User: A loop proline sits amid the site this 65-residue minibinder faces on antibiotic biosynthesis monooxygenase, from the Bacteroidota/Chlorobiota group.

Target: MLIRIVRMTFAPDSVDAFLDQFDESAPHIRAFPGCRYLELWRDQDTPAAFSTHSHWEDEEALEQYRNSDLFQSTWATVKPLFAARPEAHSYSVIRSSGAIEKEPPADED

Starting binder: SVEELRQALRAMSFRERAKFFNATYKEMAERKAKSSSPEEKARIKALMFLVADLVREVDEEERNQ

Predicted complex (target, then binder):
Amino acid sequence: MLIRIVRMTFAPDSVDAFLDQFDESAPHIRAFPGCRYLELWRDQDTPAAFSTHSHWEDEEALEQYRNSDLFQSTWATVKPLFAARPEAHSYSVIRSSGAIEKEPPADED
Amino acid sequence: SVEELRQALRAMSFRERAKFFNATYKEMAERKAKSSSPEEKARIKALMFLVADLVREVDEEERNQ
Repeated sequence: MLIRIVRMTFAPDSVDAFLDQFDESAPHIRAFPGCRYLELWRDQDTPAAFSTHSHWEDEEALEQYRNSDLFQSTWATVKPLFAARPEAHSYSVIRSSGAIEKEPPADED
Repeated sequence: SVEELRQALRAMSFRERAKFFNATYKEMAERKAKSSSPEEKARIKALMFLVADLVREVDEEERNQ
């Protein structure tokens, strides 16, 4: 399992355009083979800064996605909206605590 | 048919499914961009979601086996 965090900072007037593109692309990104999770975070202190949080089966899965037309067309649309250079990092979980015996929260439809 | 596509996807490797998804996404996105008909655009968008849901279903199924 590979965790990918991509932080993006936008001009305030570009946030809606970014959110529209994310909503269009996200179902397809989540469906891309090897993608296991996808969500968007908004920075609590910087309202025009966002991070995507995604899980990938392994580095090959992420590389297949990053070389896809889905990624490249999405990125081409989003890149002109940036107000700062984006940051991207990949992680693995090496410690986990406090959740092993805890029942997960109930899901609601 | 959806069932024929599902069986074809099940017969693919992970790498083959990724190539299939990328190729079909590209083709449908290009067709949607070229269309001037809002109805045709909506139909293509629905087909793109159908394919995405099916690919995700098969990919998740394979991971759990």

What surrounds that proline?

Advisor: Target P33 meets F14, A18 and F21 from the binder's second helix, and V55 and D59 from its third. All structures and binding changes here are computed predictions, not observations. Each trial changes the incumbent, the best binder so far, and is compared with it.

User: Suppose F21N were present. Would this become a poorer binder?

Advisor: Yes, a far poorer one is predicted. Binder F21 rests against target H28, A31, F32 and P33. With small, polar asparagine, the binder cannot be placed reliably, suggesting that the ring is an anchor.

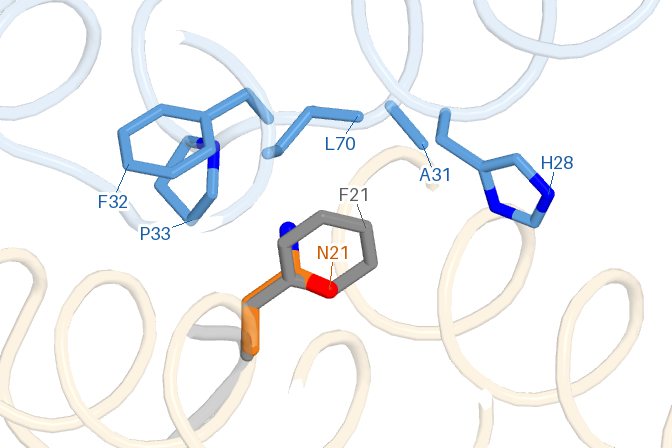
F21N overlaid on the earlier pose, with the old side chain gray, the new orange, and target H28, A31, F32 and P33 blue. These views use one predicted model apiece and draw its polar contacts as dashes; the text counts only contacts that most of the models share.

User: Does the Y25F variant lose affinity?

Advisor: Yes, predicted affinity falls sharply. Either ring, on helix 2, contacts target H28 and L70. The hydroxyl apparently matters, but the contacts don't show why.

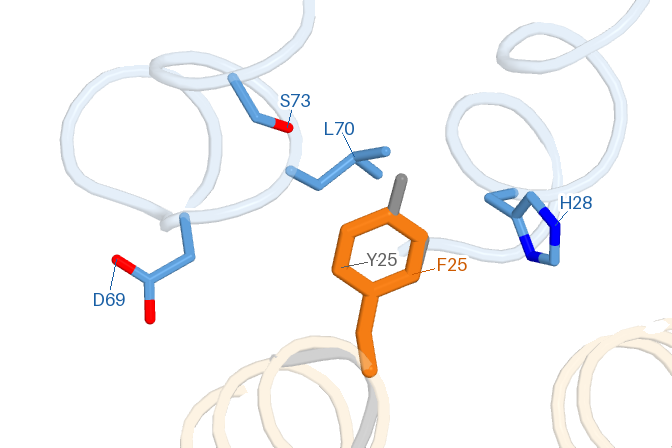
Y25F beside target H28, D69, L70 and S73.

User: If F49K were made, would the binder lose grip?

Advisor: Yes, its modelled grip loosens greatly. F49, on helix 3, covers target P27 and H28, while the lysine variant finds no dependable placement. A flexible, charged chain probably replaces that flat surface poorly.

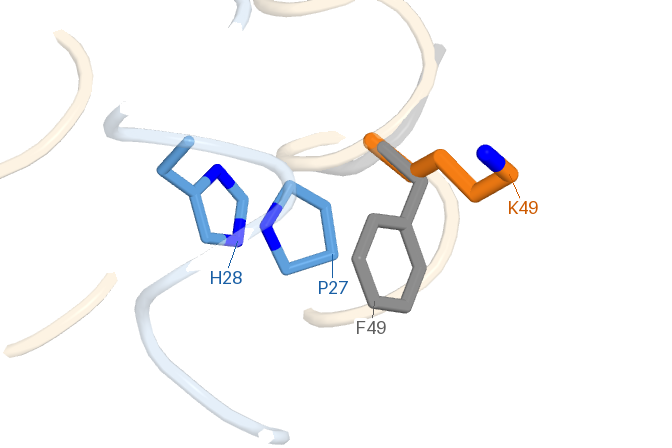
F49K overlaid on the earlier pose, beside target P27 and H28.

User: How's binding affected by E60L?

Advisor: Very negatively, in the prediction. Binder E60, on helix 3, forms salt bridges with target R30 and R36; leucine only grazes R30. Losing the charge pairing is the likely cost.

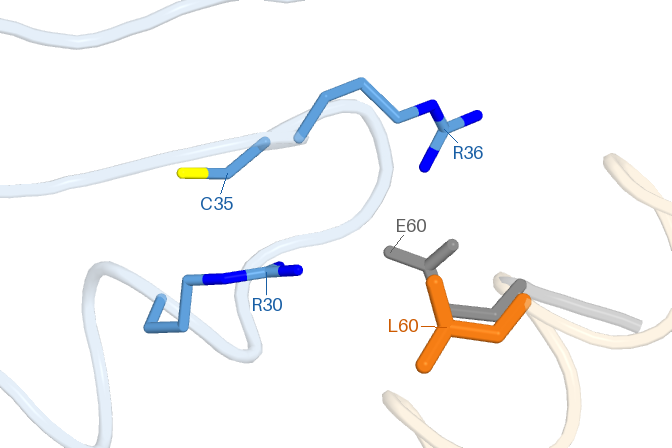
E60L beside target R30, C35 and R36.

User: I'm deciding whether to order R56E. Does it bind better or worse than the incumbent?

Advisor: Far worse; expected binding drops. R56, on helix 3, lies against target R30 and A31. Glutamate might seem suited to R30, but the variant's placement is uncertain. Perhaps arginine's long chain supplies packing that glutamate cannot.

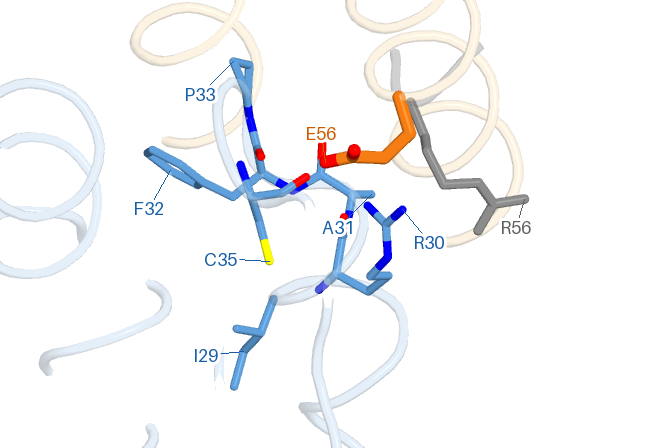
R56E overlaid on the earlier pose, near target R30, A31 and P33.

User: How does N22L change affinity?

Advisor: It is predicted to lower it greatly. N22, on helix 2, touches target S68 and D69 and hydrogen-bonds to D69's backbone. Leucine's side chain cannot make that bond, which may explain why no convincing arrangement emerges.

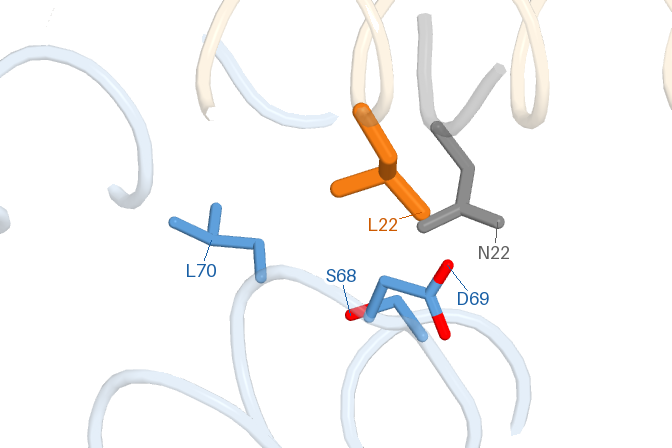
N22L beside target S68, D69 and L70.

User: Suppose A52N were present. Would the binder be poorer?

Advisor: Yes, much poorer, as modelled. A52, on helix 3, just brushes target P27, H28 and A31. With asparagine the complex is uncertain, possibly because a larger, polar group doesn't fit. The starting design remains the incumbent.

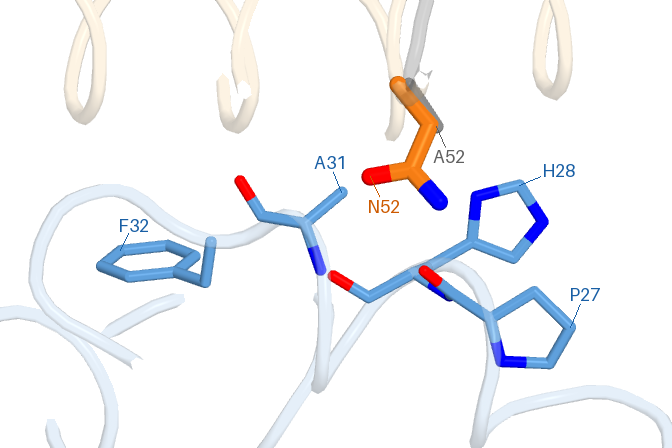
A52N overlaid on the earlier pose, near target P27, H28 and A31.

User: Does F14R lose affinity?

Advisor: No, it gains a great deal of predicted affinity. F14, on helix 2, contacts target P33, G34 and A61. Arginine keeps P33 and A61 and adds salt bridges to target E57, D58 and E60. Matching this acidic patch probably outweighs a new like-charge approach between binder D59 and target E57. The change is carried forward.

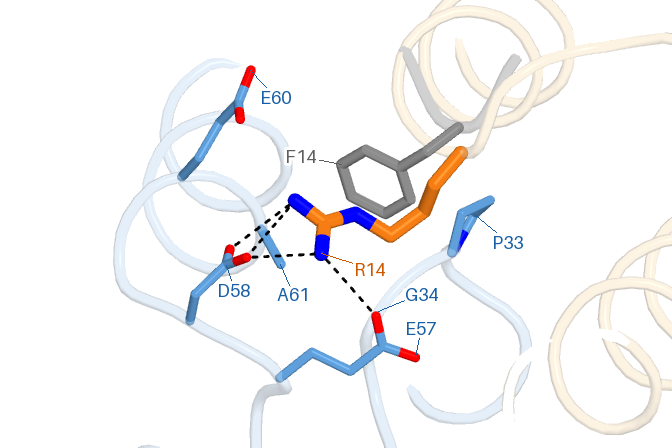
F14R among target P33, E57, D58, E60 and A61.

User: If R63Y were made, would the grip loosen?

Advisor: No, the computed grip tightens. In the incumbent, R63 on helix 3 leans on target R36, close to the positive charges of both R36 and R30. Tyrosine lies against target R36 and E57, plausibly keeping the packing without the repulsion. The incumbent now carries F14R and R63Y.

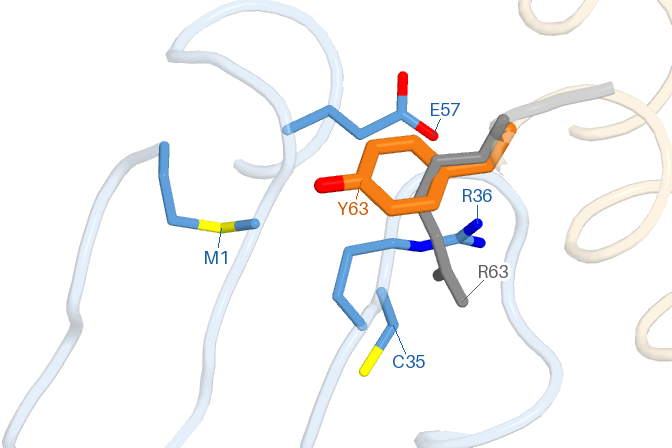
R63Y beside target M1, C35, R36 and E57.

User: How's binding affected by K32R?

Advisor: It isn't, really, according to the prediction. Either positive side chain on helix 2 pairs with target E24, so the swap seems to add nothing. Elsewhere, binder R14 loses contact with target A61. K32 stays.

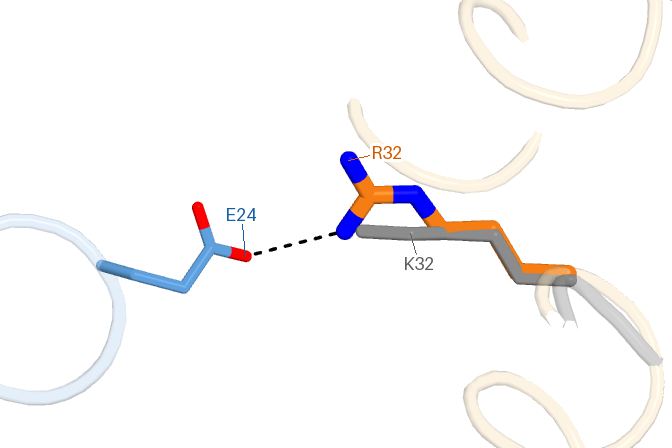
K32R beside target E24.

User: Would E60W bind better or worse than the incumbent?

Advisor: Worse; predicted binding drops. Binder E60 now bridges to target R30, whereas tryptophan makes no lasting contact. As with leucine, a hydrophobic group seems unable to replace the charge.

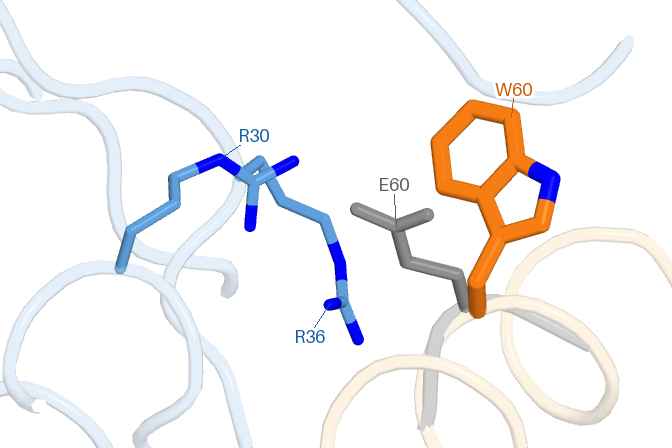
E60W near target R30 and R36.

User: How does D59N change affinity?

Advisor: It probably leaves it unchanged, as computed. Binder D59 touches target P33, hydrogen-bonds to G34's backbone and pairs with R36, but sits near negative E57. Asparagine keeps P33 and bonds to A31's backbone instead, while binder Y63 gains hydrogen bonds to the backbone of target G34 and C35. Gains and losses may cancel. D59 stays.

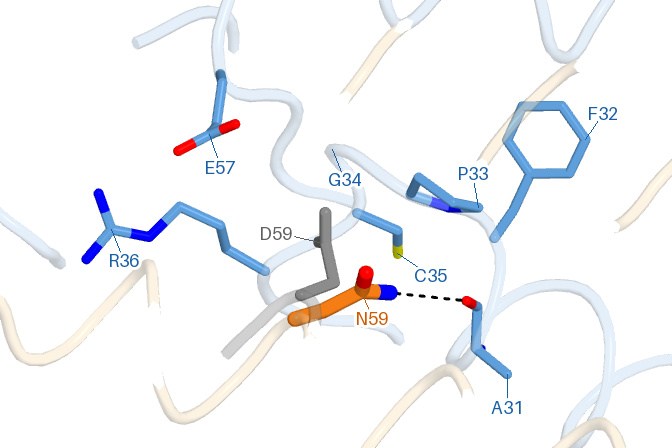
D59N among target A31, P33, G34, R36 and E57.

User: Suppose Y63F were present. Would the binder be poorer?

Advisor: No, it is predicted to be about as good. Phenylalanine retains tyrosine's contacts with target R36 and E57 and also reaches M1, suggesting that this hydroxyl is dispensable. The incumbent keeps Y63.

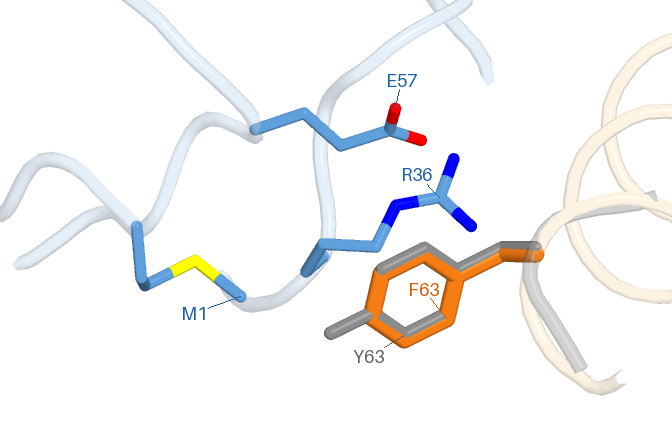
Y63F beside target M1, R36 and E57.

User: Does Y63E lose affinity?

Advisor: Yes, modelled affinity falls. Glutamate gains a salt bridge to target R36 but loses the ring's contact with E57. Since arginine also trails tyrosine, a neutral ring seems to suit these oppositely charged neighbors better than either charge does.

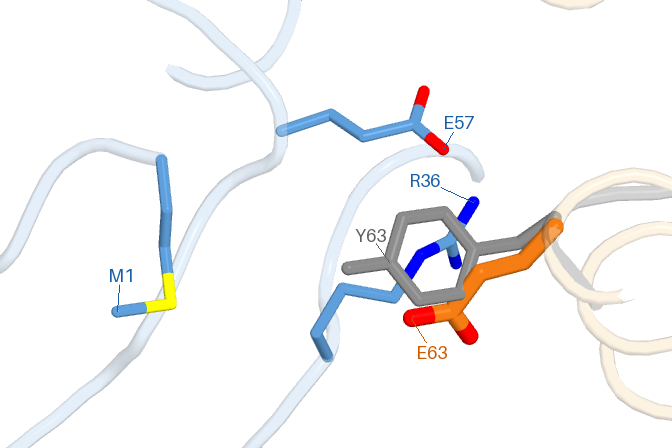
Y63E beside target M1, R36 and E57.

User: If K32G were made, would the binder lose grip?

Advisor: No, its expected grip stays about the same. The salt bridge to target E24 disappears, and binder Y25 gains contact with target D69. With lysine, arginine and glycine performing alike, that bridge probably contributes little. The change is not kept.

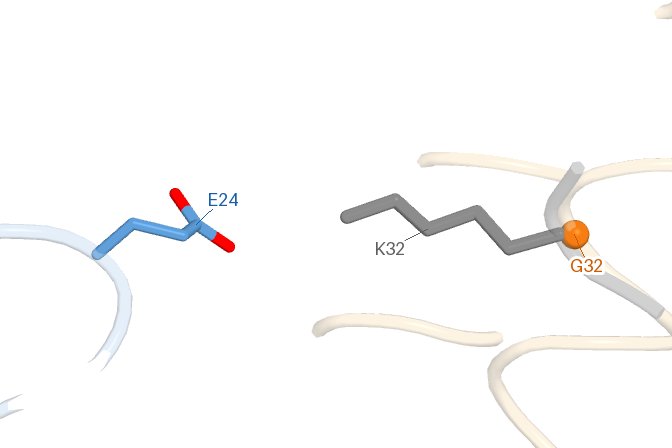
K32G near target E24.

User: How's binding affected by R15Y?

Advisor: Hardly at all, as predicted. R15, on helix 2, pairs with target E60, touches Q64 and makes a backbone hydrogen bond to it. Tyrosine preserves the Q64 interactions without the salt bridge, which therefore looks optional. R15 stays.

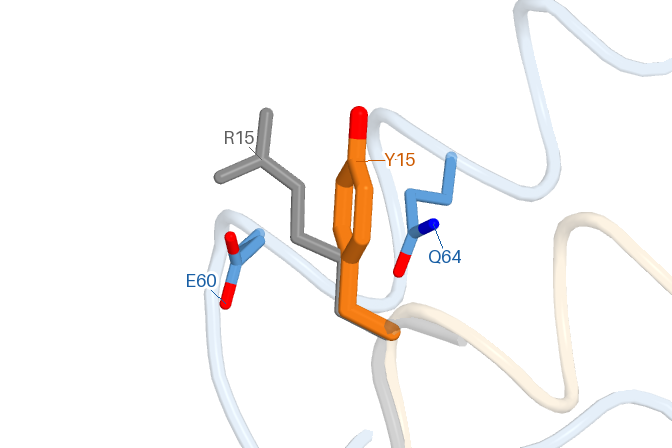
R15Y beside target E60 and Q64.

User: I'm considering ordering F49Y. Does it bind better or worse than the incumbent?

Advisor: Neither; predicted binding is about the same. Both rings cover target P27 and H28. Set beside the lysine trial, this suggests that the aromatic face is what counts. F49 stays.

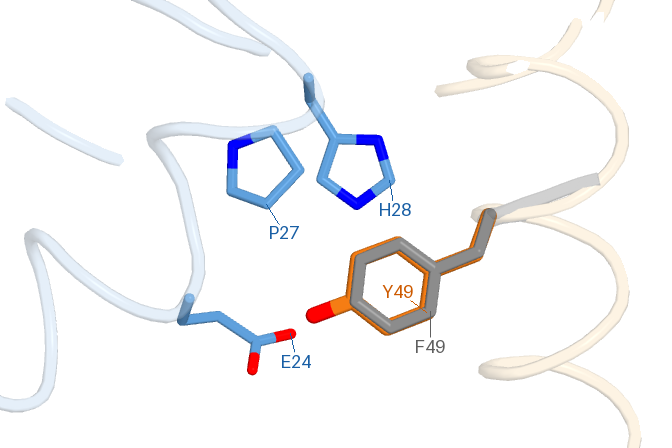
F49Y beside target E24, P27 and H28.

User: Which design comes out best overall?

Advisor: The one carrying F14R and R63Y, which has a confidently modelled interface and is predicted to bind far better than the start.

Final binder: SVEELRQALRAMSRRERAKFFNATYKEMAERKAKSSSPEEKARIKALMFLVADLVREVDEEEYNQ

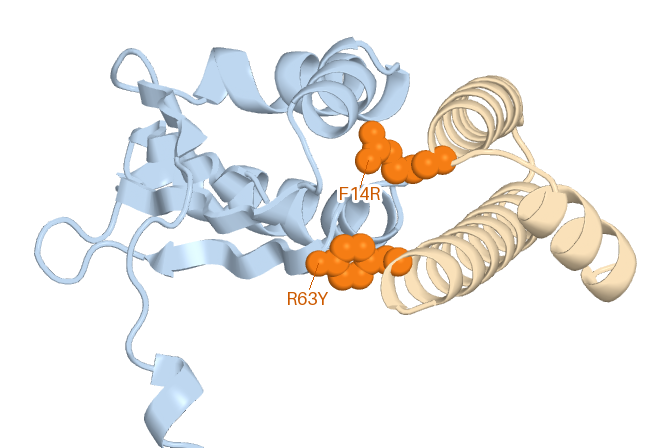
The final complex, target pale blue and binder pale orange, with the side chains changed by F14R and R63Y as orange spheres.

User: What does this target want from a binder?

Advisor: The predictions favor an aromatic center: binder F21 against the target's H28 to P33 stretch, Y25 with its hydroxyl beside target H28 and L70, and phenylalanine or tyrosine at 49 over target P27 and H28.

Around that center, they favor arginine at binder position 14 for the acidic patch, glutamate at 60 for target R30, and a neutral ring at 63 against target R36 and E57. They also favor keeping the binder's hydrogen-bonding N22, small A52 and long R56, though each was compared with only one alternative. Binder positions 15, 32 and 59 tolerate the changes tried, even when a salt bridge goes.

The changes to avoid, by these predictions, are swapping central rings for asparagine or lysine, putting hydrophobic groups at 22 or 60, crowding 52, reversing the charge at 56, and placing either charge at 63.